An antibody Fv against a MerR family regulatory protein

An arginine sits on a helix of our target, its positive charge within reach of both chains of an antibody. The target is a MerR helix-turn-helix family regulatory protein from Pyrinomonas, possibly just one domain of it. Every structure and binding outcome here comes from computation, with nothing measured.

The target: MTTTAFVRLTDFDLDEPLAIEEVAEATGAHERLLHRLVQSGLLEAIWNEAGKPMLTTRTMLRFRRMQRLHRDLGVNFAGAAVILDLLDRIEQMRRELDNLHEKF

The starting Fv: VH: QVQLVQSGAEVRKPGASVTVSCKTSGYTFTDFGIVWVRQAPGQGLEWMGVINLGRGNTYFAQKFKGRVTLTRDTSTSTVFMELSSLRSDDTAIYYCARDDDGGDDSLGNGTLDFWGQGTLVTVSS VL: DIVMTQSPLSLPVTPGEAASISCRSSQSVVDMNNMTLLDWYLQKPGQSPQLLIYLASIRDTGVPHRFSGSGSGTEFTLKISRVEAEDVGVYYCMQSVSPPTFGQGTKVEIK

In silico complex, binder last:
Amino acid sequence: MTTTAFVRLTDFDLDEPLAIEEVAEATGAHERLLHRLVQSGLLEAIWNEAGKPMLTTRTMLRFRRMQRLHRDLGVNFAGAAVILDLLDRIEQMRRELDNLHEKF
Amino acid sequence: QVQLVQSGAEVRKPGASVTVSCKTSGYTFTDFGIVWVRQAPGQGLEWMGVINLGRGNTYFAQKFKGRVTLTRDTSTSTVFMELSSLRSDDTAIYYCARDDDGGDDSLGNGTLDFWGQGTLVTVSS
Amino acid sequence: DIVMTQSPLSLPVTPGEAASISCRSSQSVVDMNNMTLLDWYLQKPGQSPQLLIYLASIRDTGVPHRFSGSGSGTEFTLKISRVEAEDVGVYYCMQSVSPPTFGQGTKVEIK
Repeated sequence: MTTTAFVRLTDFDLDEPLAIEEVAEATGAHERLLHRLVQSGLLEAIWNEAGKPMLTTRTMLRFRRMQRLHRDLGVNFAGAAVILDLLDRIEQMRRELDNLHEKF
Repeated sequence: QVQLVQSGAEVRKPGASVTVSCKTSGYTFTDFGIVWVRQAPGQGLEWMGVINLGRGNTYFAQKFKGRVTLTRDTSTSTVFMELSSLRSDDTAIYYCARDDDGGDDSLGNGTLDFWGQGTLVTVSS
Repeated sequence: DIVMTQSPLSLPVTPGEAASISCRSSQSVVDMNNMTLLDWYLQKPGQSPQLLIYLASIRDTGVPHRFSGSGSGTEFTLKISRVEAEDVGVYYCMQSVSPPTFGQGTKVEIK
């Protein structure tokens, strides 16, 4: 079985930077879409020493969630980003409520 | 492979109409728009209008509004540009180009990433 | 409509020499999403135009690195670091913030 490389641990590093073309290949999105999402602020990029935009694995996974919302609900990517932000805010508020209940 | 193949050269008299077709292949027809650009002899490029191929809505430069009609046939992946009330200054090469807007992407007008070979339309009396 | 003004309109170059083409817009070409909707196209002799640069500075796939775009707001530059014979043709900038418009073109030719 050649899948002993399965124990490779790079999949656990959510801060690992990936090039735009790598994210495009992994997600099936076109590079131009990813560049537009970065320039418009809908995806967060970091820049390497050569000034090339990079996406972390965490940002790529967020983009995969945006793709699912786009495909499954028919929202555009701006709408998908808003939905994800609202979901994150709801979860934050739920945890804050849970913490207050534990106090009492 | 993305390809845009246009119909052949046309000759018309002033006052007539002409239709140029643009057959696409190598991608999902409804995911992009098609833009028409013309180029008079020895002149620069002039943007004419766009058709969104999913919804079928159109938008035209003011100069061409009322004279240009863009239509589509999804079953043959073909776009048609009709220019009416032709004048001698409509003599030009007409290009179709794919609008890389993603169809349902709300991020502004798209870039023209693939172009047809061009169609010469000559208007002379 | 946004007027795009290119300079120079004619640019003879020696092979291996750098070339620089300017494009100025009558209004900002940055849209409401903070995207700079400025493209560069090359039309080689007898050919259809082809995309070189989008978003002012991003090279399209397969475009040689000797091509670079820069600028912001209303002023943009396309540079060719070492002109090759295959780079001959007419270069156009295009904005797509509102009704898209092209610049007049810059003819790059050898010598």

Numbering runs sequentially along each chain, with no antibody scheme. Our arginine is target Arg32. It forms salt bridges with heavy-chain Asp100 and Asp113 and light-chain Asp60, while heavy-chain Arg98 brings a like charge close. Further along the helix, target His35, Arg36, Gln39 and Ser40 meet the light chain, and CDR-H3 reaches from Arg36 to Asn76 in a target loop. Each variant is made from the best design so far, the incumbent, and compared with it.

We begin with light-chain p.Tyr54Asp, which seems to diminish predicted affinity greatly. This framework tyrosine lies against target Arg32 and His35, and the variant has no reliable binding position. An acid near an arginine sounds attractive, but charge apparently cannot replace the broad ring surface.

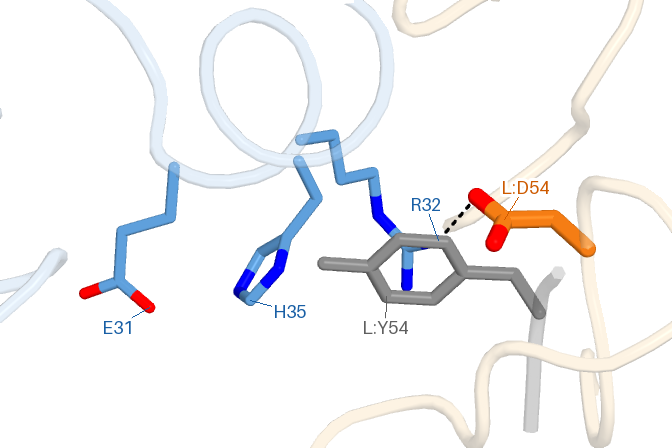
Light-chain p.Tyr54Asp near target Glu31, Arg32 and His35, with the old side chain gray, the new one orange and target residues blue. These views use one predicted model apiece and draw its polar contacts as dashes; the description keeps to bonds found in a majority of the models.

Next to the incumbent, the light-chain p.Thr36Ser variant is predicted to bind far worse. This CDR-L1 threonine hydrogen-bonds to target Gln39 through its backbone, which serine could also do, yet the variant cannot be placed with confidence. The contacts do not explain this; perhaps the branched side chain steadies the loop.

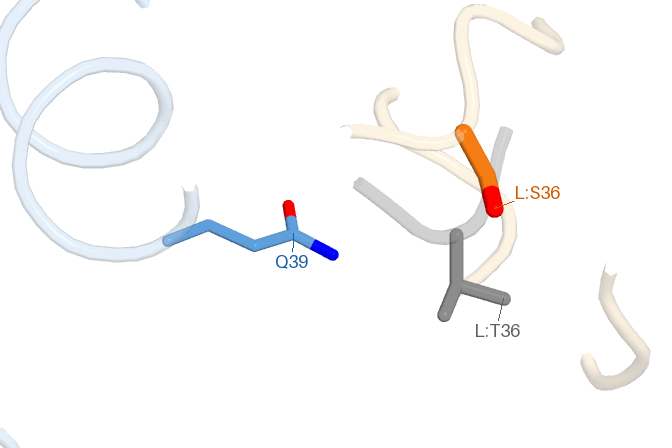
Light-chain p.Thr36Ser beside target Gln39.

Now take heavy-chain p.Asp100Gln and p.Asp105His with light-chain p.Tyr54Trp. Their predicted effect on target engagement is a large reduction. In CDR-H3, Asp100 pairs with target Arg32 and Arg36, while Asp105 has no lasting contact. Glutamine gives up that charge and tryptophan enlarges the ring beside target His35. Either could matter, but no dependable complex emerges to tell us.

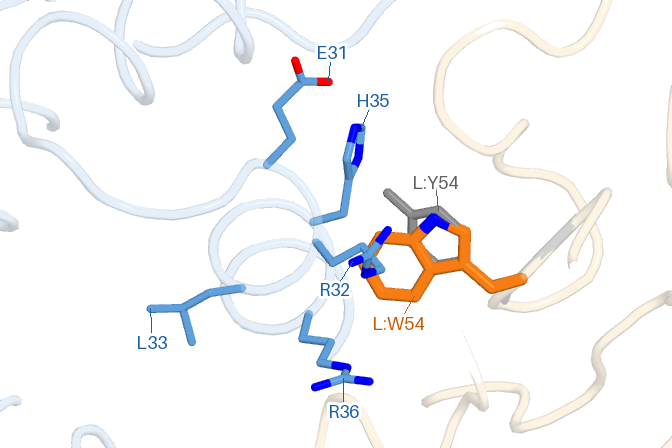
Light-chain p.Tyr54Trp near target Arg32, His35 and Arg36, with the variant laid onto the earlier design's pose.

Following heavy-chain p.Ser106Leu and light-chain p.Leu55Arg, the binder is expected to bind much less tightly. Ser106 in CDR-H3 touches target Asn76, and Leu55 in CDR-L2 nestles against target His35, Arg36 and Gln39. The variant's placement is uncertain. A new positive charge beside Arg36 is a plausible culprit, though the bulkier leucine may contribute.

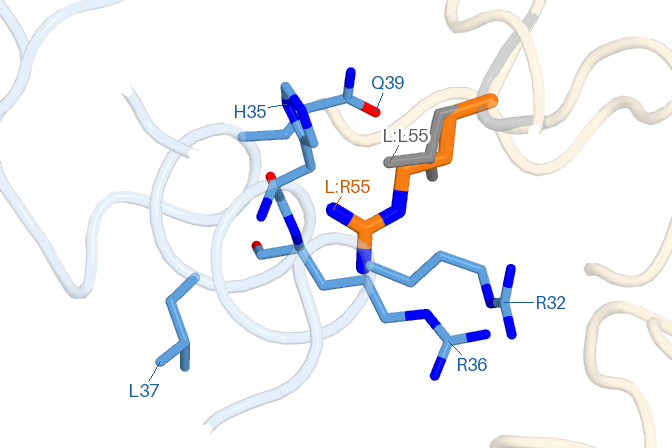
Light-chain p.Leu55Arg near target His35, Arg36 and Gln39, with the variant laid onto the earlier design's pose.

Binding-wise, the variant with heavy-chain p.Ser106Phe and light-chain p.Asn33Val and p.Asn34Trp is severely impaired in the prediction. Both CDR-L1 asparagines graze target Gln39, and Asn33 also brushes Ser40. With the serine beside target Asn76, these small polar residues all turn hydrophobic, which may suit their polar partners poorly. No clear binding mode remains.

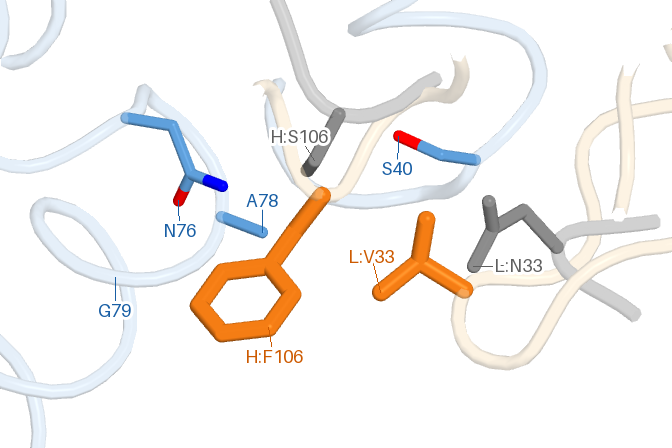
Light-chain p.Asn33Val and heavy-chain p.Ser106Phe, with target Ser40, Asn76 and Ala78.

Heavy-chain p.Asp105Asn with light-chain p.Tyr54His and p.Ile58Val seems to cut predicted affinity sharply. Asp105 has no steady partner, but Tyr54 and CDR-L2 Ile58 both lean on target His35. Shrinking both may leave it poorly covered, although the model finds no convincing arrangement in which to check.

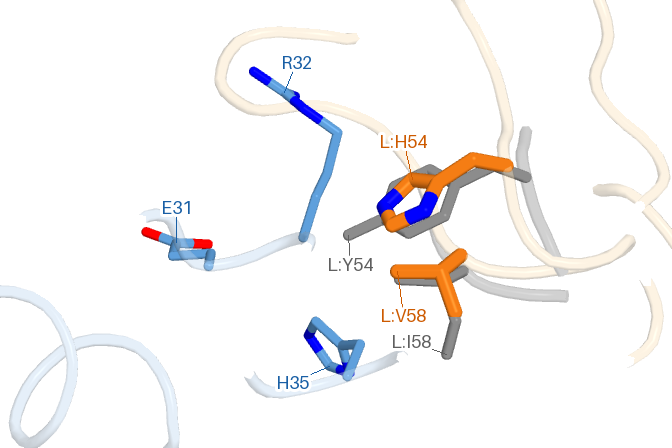
Light-chain p.Tyr54His and p.Ile58Val near target Glu31, Arg32 and His35.

Compared with the incumbent, the variant with heavy-chain p.Asp100Ala and light-chain p.Met35Tyr is predicted to bind worse. Alanine cannot make Asp100's salt bridges, and a rigid ring replaces the flexible CDR-L1 methionine lying along target Arg36 and Ser40. Again the docking is unresolved, and the contacts do not say why this loss is milder than the earlier ones.

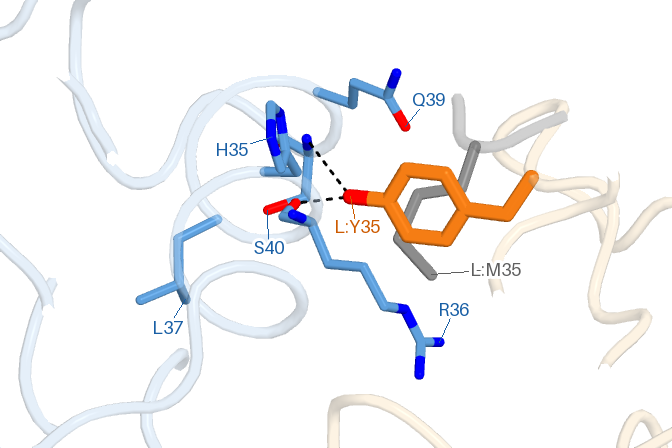
Light-chain p.Met35Tyr near target Arg36, Gln39 and Ser40.

With light-chain p.Met32Leu and p.Asp60His, computed target engagement drops steeply. Met32 in CDR-L1 has no consistent contact, whereas Asp60 in CDR-L2 forms a salt bridge with target Arg32. The variant has no trustworthy placement. Losing the acid is the likelier cause, but the mutations are not tested apart.

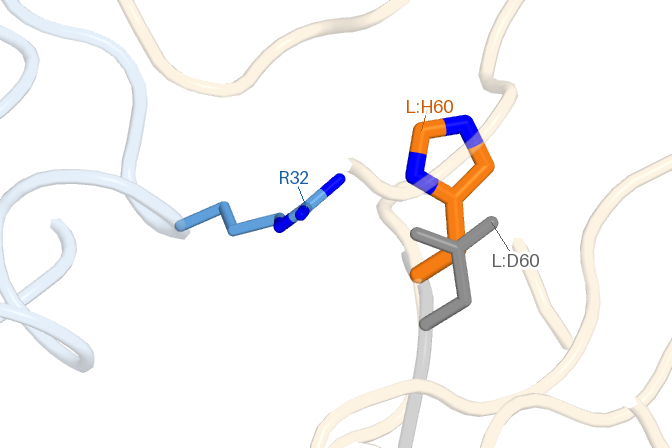
Light-chain p.Asp60His beside target Arg32.

After heavy-chain p.Asp100Asn alone, the binder is expected to hold the target far less tightly. Asparagine keeps nearly the shape of aspartate without its charge, and the well-defined complex is lost. This is our cleanest evidence that the salt bridges to target Arg32 and Arg36 matter, and it fits the glutamine and alanine variants too.

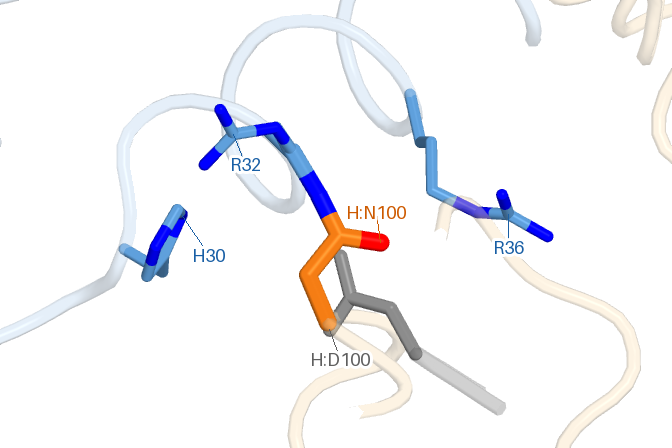
Heavy-chain p.Asp100Asn near target His30, Arg32 and Arg36.

For heavy-chain p.Gly103Asp, predicted binding is improved. This CDR-H3 glycine has no stable contact, and the aspartate only grazes target His70, Asn76 and Phe77. But its neighbours shift. The Asp101 backbone gains a hydrogen bond to target Arg36, and Asp105 meets and hydrogen-bonds to target Asn76, while Ser106 leaves Asn76 and Leu107 leaves target Leu37. The benefit probably comes from reshaping the loop. This variant becomes the incumbent.

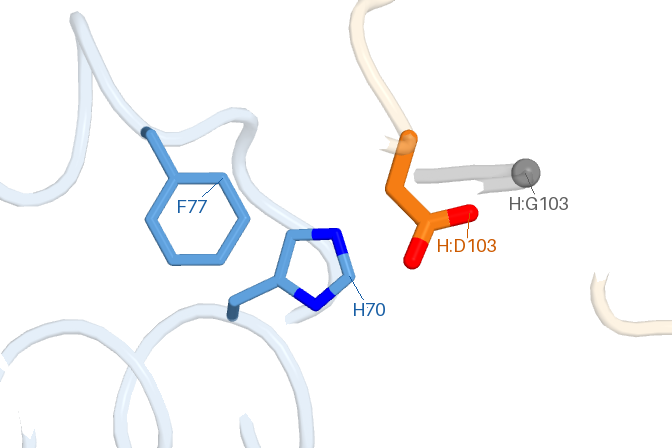
Heavy-chain p.Gly103Asp near target His70 and Phe77, with the old binder laid onto the new pose.

Heavy-chain p.Asp101Asn with light-chain p.Asp31Phe seems to enhance predicted affinity. Heavy-chain position 101 trades its backbone hydrogen bond to target Arg36 for a glancing contact, and CDR-L1 position 31 has no steady partner before or after. Meanwhile heavy-chain Asp104 settles against target Asn76 and Phe77 and hydrogen-bonds to the Phe77 backbone, as Asp105 draws back from Asn76. The gain looks indirect and cannot be assigned to either mutation. Both are carried forward.

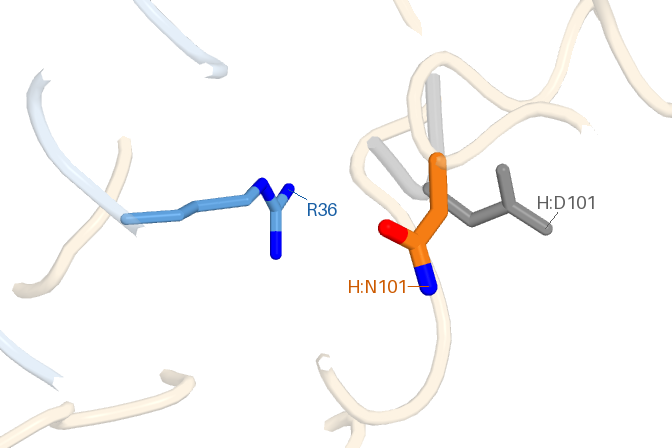
Heavy-chain p.Asp101Asn beside target Arg36.

Against this new incumbent, the variant with heavy-chain p.Asp100Val, p.Asp104Ser and p.Ser106Leu is predicted to bind much worse. Besides Asp100's salt bridges, it disturbs Asp104's hold on target His70, Asn76 and Phe77. Ser106, by now touching target Asn76 and Ala78 and hydrogen-bonding to the Ala78 backbone, loses its hydroxyl. No reliable complex forms, plausibly because CDR-H3 is loosened at both target patches.

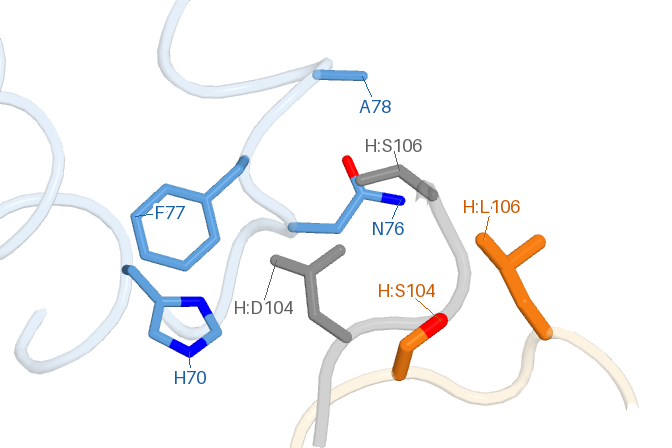
Heavy-chain p.Ser106Leu and p.Asp104Ser near target His70, Asn76, Phe77 and Ala78, with the variant laid onto the earlier design's pose.

The modelled effect of heavy-chain p.Arg55Thr with light-chain p.Tyr54Thr is greatly reduced engagement. Arg55 in CDR-H2 only skims target Gly74, whereas threonine at light-chain position 54 removes the ring from target Arg32 and His35. The binding position becomes uncertain, and the earlier aspartate result makes the lost tyrosine our main suspect.

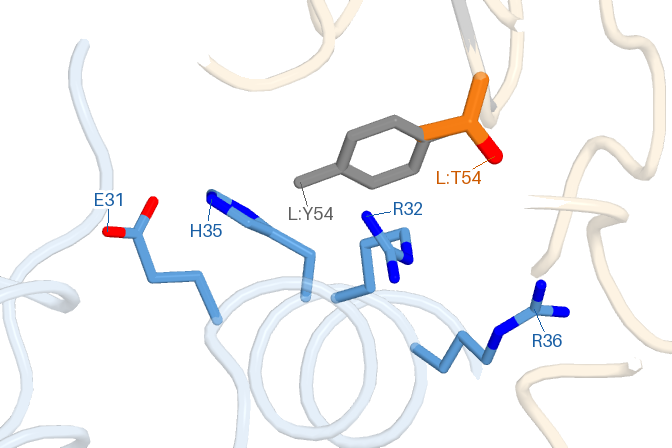
Light-chain p.Tyr54Thr near target Arg32, His35 and Arg36, with the variant laid onto the earlier design's pose.

Following heavy-chain p.Asn52Asp, p.Asp99Asn and p.Asn109Gly, the binder is expected to bind more tightly. Position 52 in CDR-H2 and position 99 in CDR-H3 make no sustained contact either way, and position 109 keeps its backbone hydrogen bond to target Arg36. The Gly108 backbone now bonds to Arg36 too, and Asp103 rests on target His70, though Asp105 loses its bond to target Asn76 and Ser106 lets go of target Ala78. Glycine may help the loop curl around Arg36, but no mutation is isolated. All three join the incumbent.

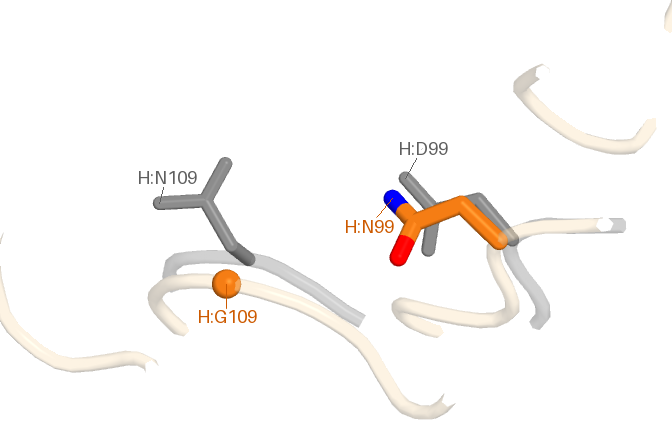
Heavy-chain p.Asn109Gly and p.Asp99Asn, with no target residue close enough to be drawn.

Predicted binding is badly impaired by heavy-chain p.Gly108Ser and p.Thr111Val with light-chain p.Tyr54Phe. Valine still touches target Arg32, and phenylalanine still covers Arg32 and His35. But Ser108 only grazes target Arg36, losing the glycine's backbone bond. Although heavy-chain Asn101 gains a backbone bond to Arg36, Asp103 loses its bond to target His70, and Asp104 loses target Asn76 and its bond to Phe77. A side chain at 108 may distort CDR-H3, though the hydroxyls removed at the other positions could also matter.

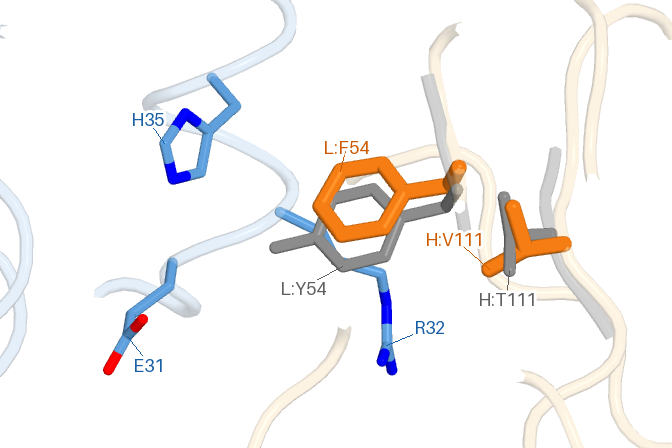
Light-chain p.Tyr54Phe and heavy-chain p.Thr111Val near target Glu31, Arg32 and His35.

Heavy-chain p.Asp100Gln and p.Asp113Tyr with light-chain p.Thr36Lys seem to lower predicted affinity drastically. Both CDR-H3 acids that pair with target Arg32 disappear, and a long, positive side chain replaces the threonine whose backbone bonds to target Gln39. The variant cannot be positioned reliably, as we might expect from stripping Arg32 of those partners.

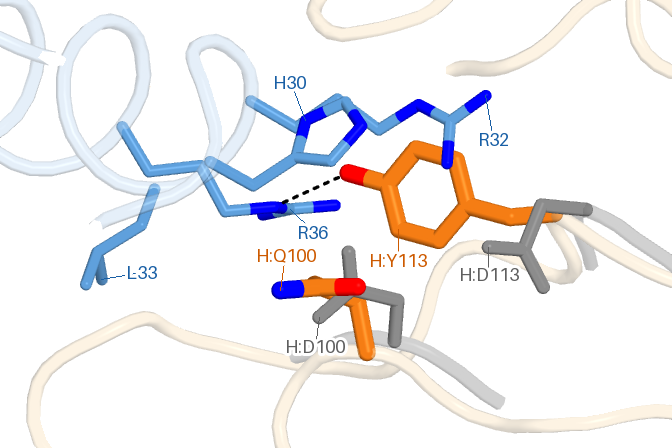
Heavy-chain p.Asp113Tyr and p.Asp100Gln near target His30, Arg32 and Arg36.

The best design overall therefore carries heavy-chain p.Asn52Asp, p.Asp99Asn, p.Asp101Asn, p.Gly103Asp and p.Asn109Gly with light-chain p.Asp31Phe. It is predicted to bind far better than the start, through a confidently modelled interface.

The final Fv: VH: QVQLVQSGAEVRKPGASVTVSCKTSGYTFTDFGIVWVRQAPGQGLEWMGVIDLGRGNTYFAQKFKGRVTLTRDTSTSTVFMELSSLRSDDTAIYYCARNDNGDDDSLGGGTLDFWGQGTLVTVSS VL: DIVMTQSPLSLPVTPGEAASISCRSSQSVVFMNNMTLLDWYLQKPGQSPQLLIYLASIRDTGVPHRFSGSGSGTEFTLKISRVEAEDVGVYYCMQSVSPPTFGQGTKVEIK

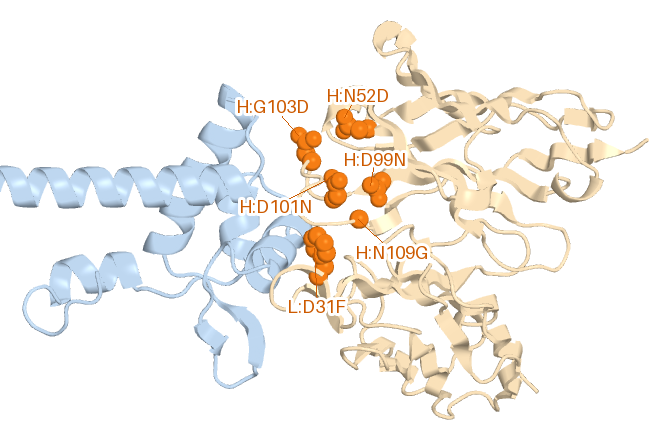
The whole final complex, with the target pale blue, the binder pale orange and side chains that differ from the start as orange spheres.

So what does this target want? The predictions favor acids around its Arg32, most clearly at heavy-chain position 100, with heavy-chain Asp113 and light-chain Asp60 supported by combined mutations. At target Arg36, they favor backbone hydrogen bonds from heavy-chain Leu107, Gly108 and Gly109. Toward target His70, Asn76 and Phe77, they favor small polar side chains: heavy-chain Asp103, Asp104 and Ser106.

On the light chain, they favor tyrosine at 54, where every replacement tried belongs to a much weaker prediction, although only aspartate is tested alone. Hydrophobic Leu55 and Ile58 complete the cover over target His35, and CDR-L1 residues 33 to 36 hydrogen-bond with target Gln39, with threonine preferred to serine at 36. The predictions argue against neutralizing the acids at target Arg32 and, less firmly, against added positive charge near target Arg36 or bulk at heavy-chain position 106. The predicted gains come mostly from mutations at positions with little direct contact, which appear to help CDR-H3 settle while those anchors stay in place.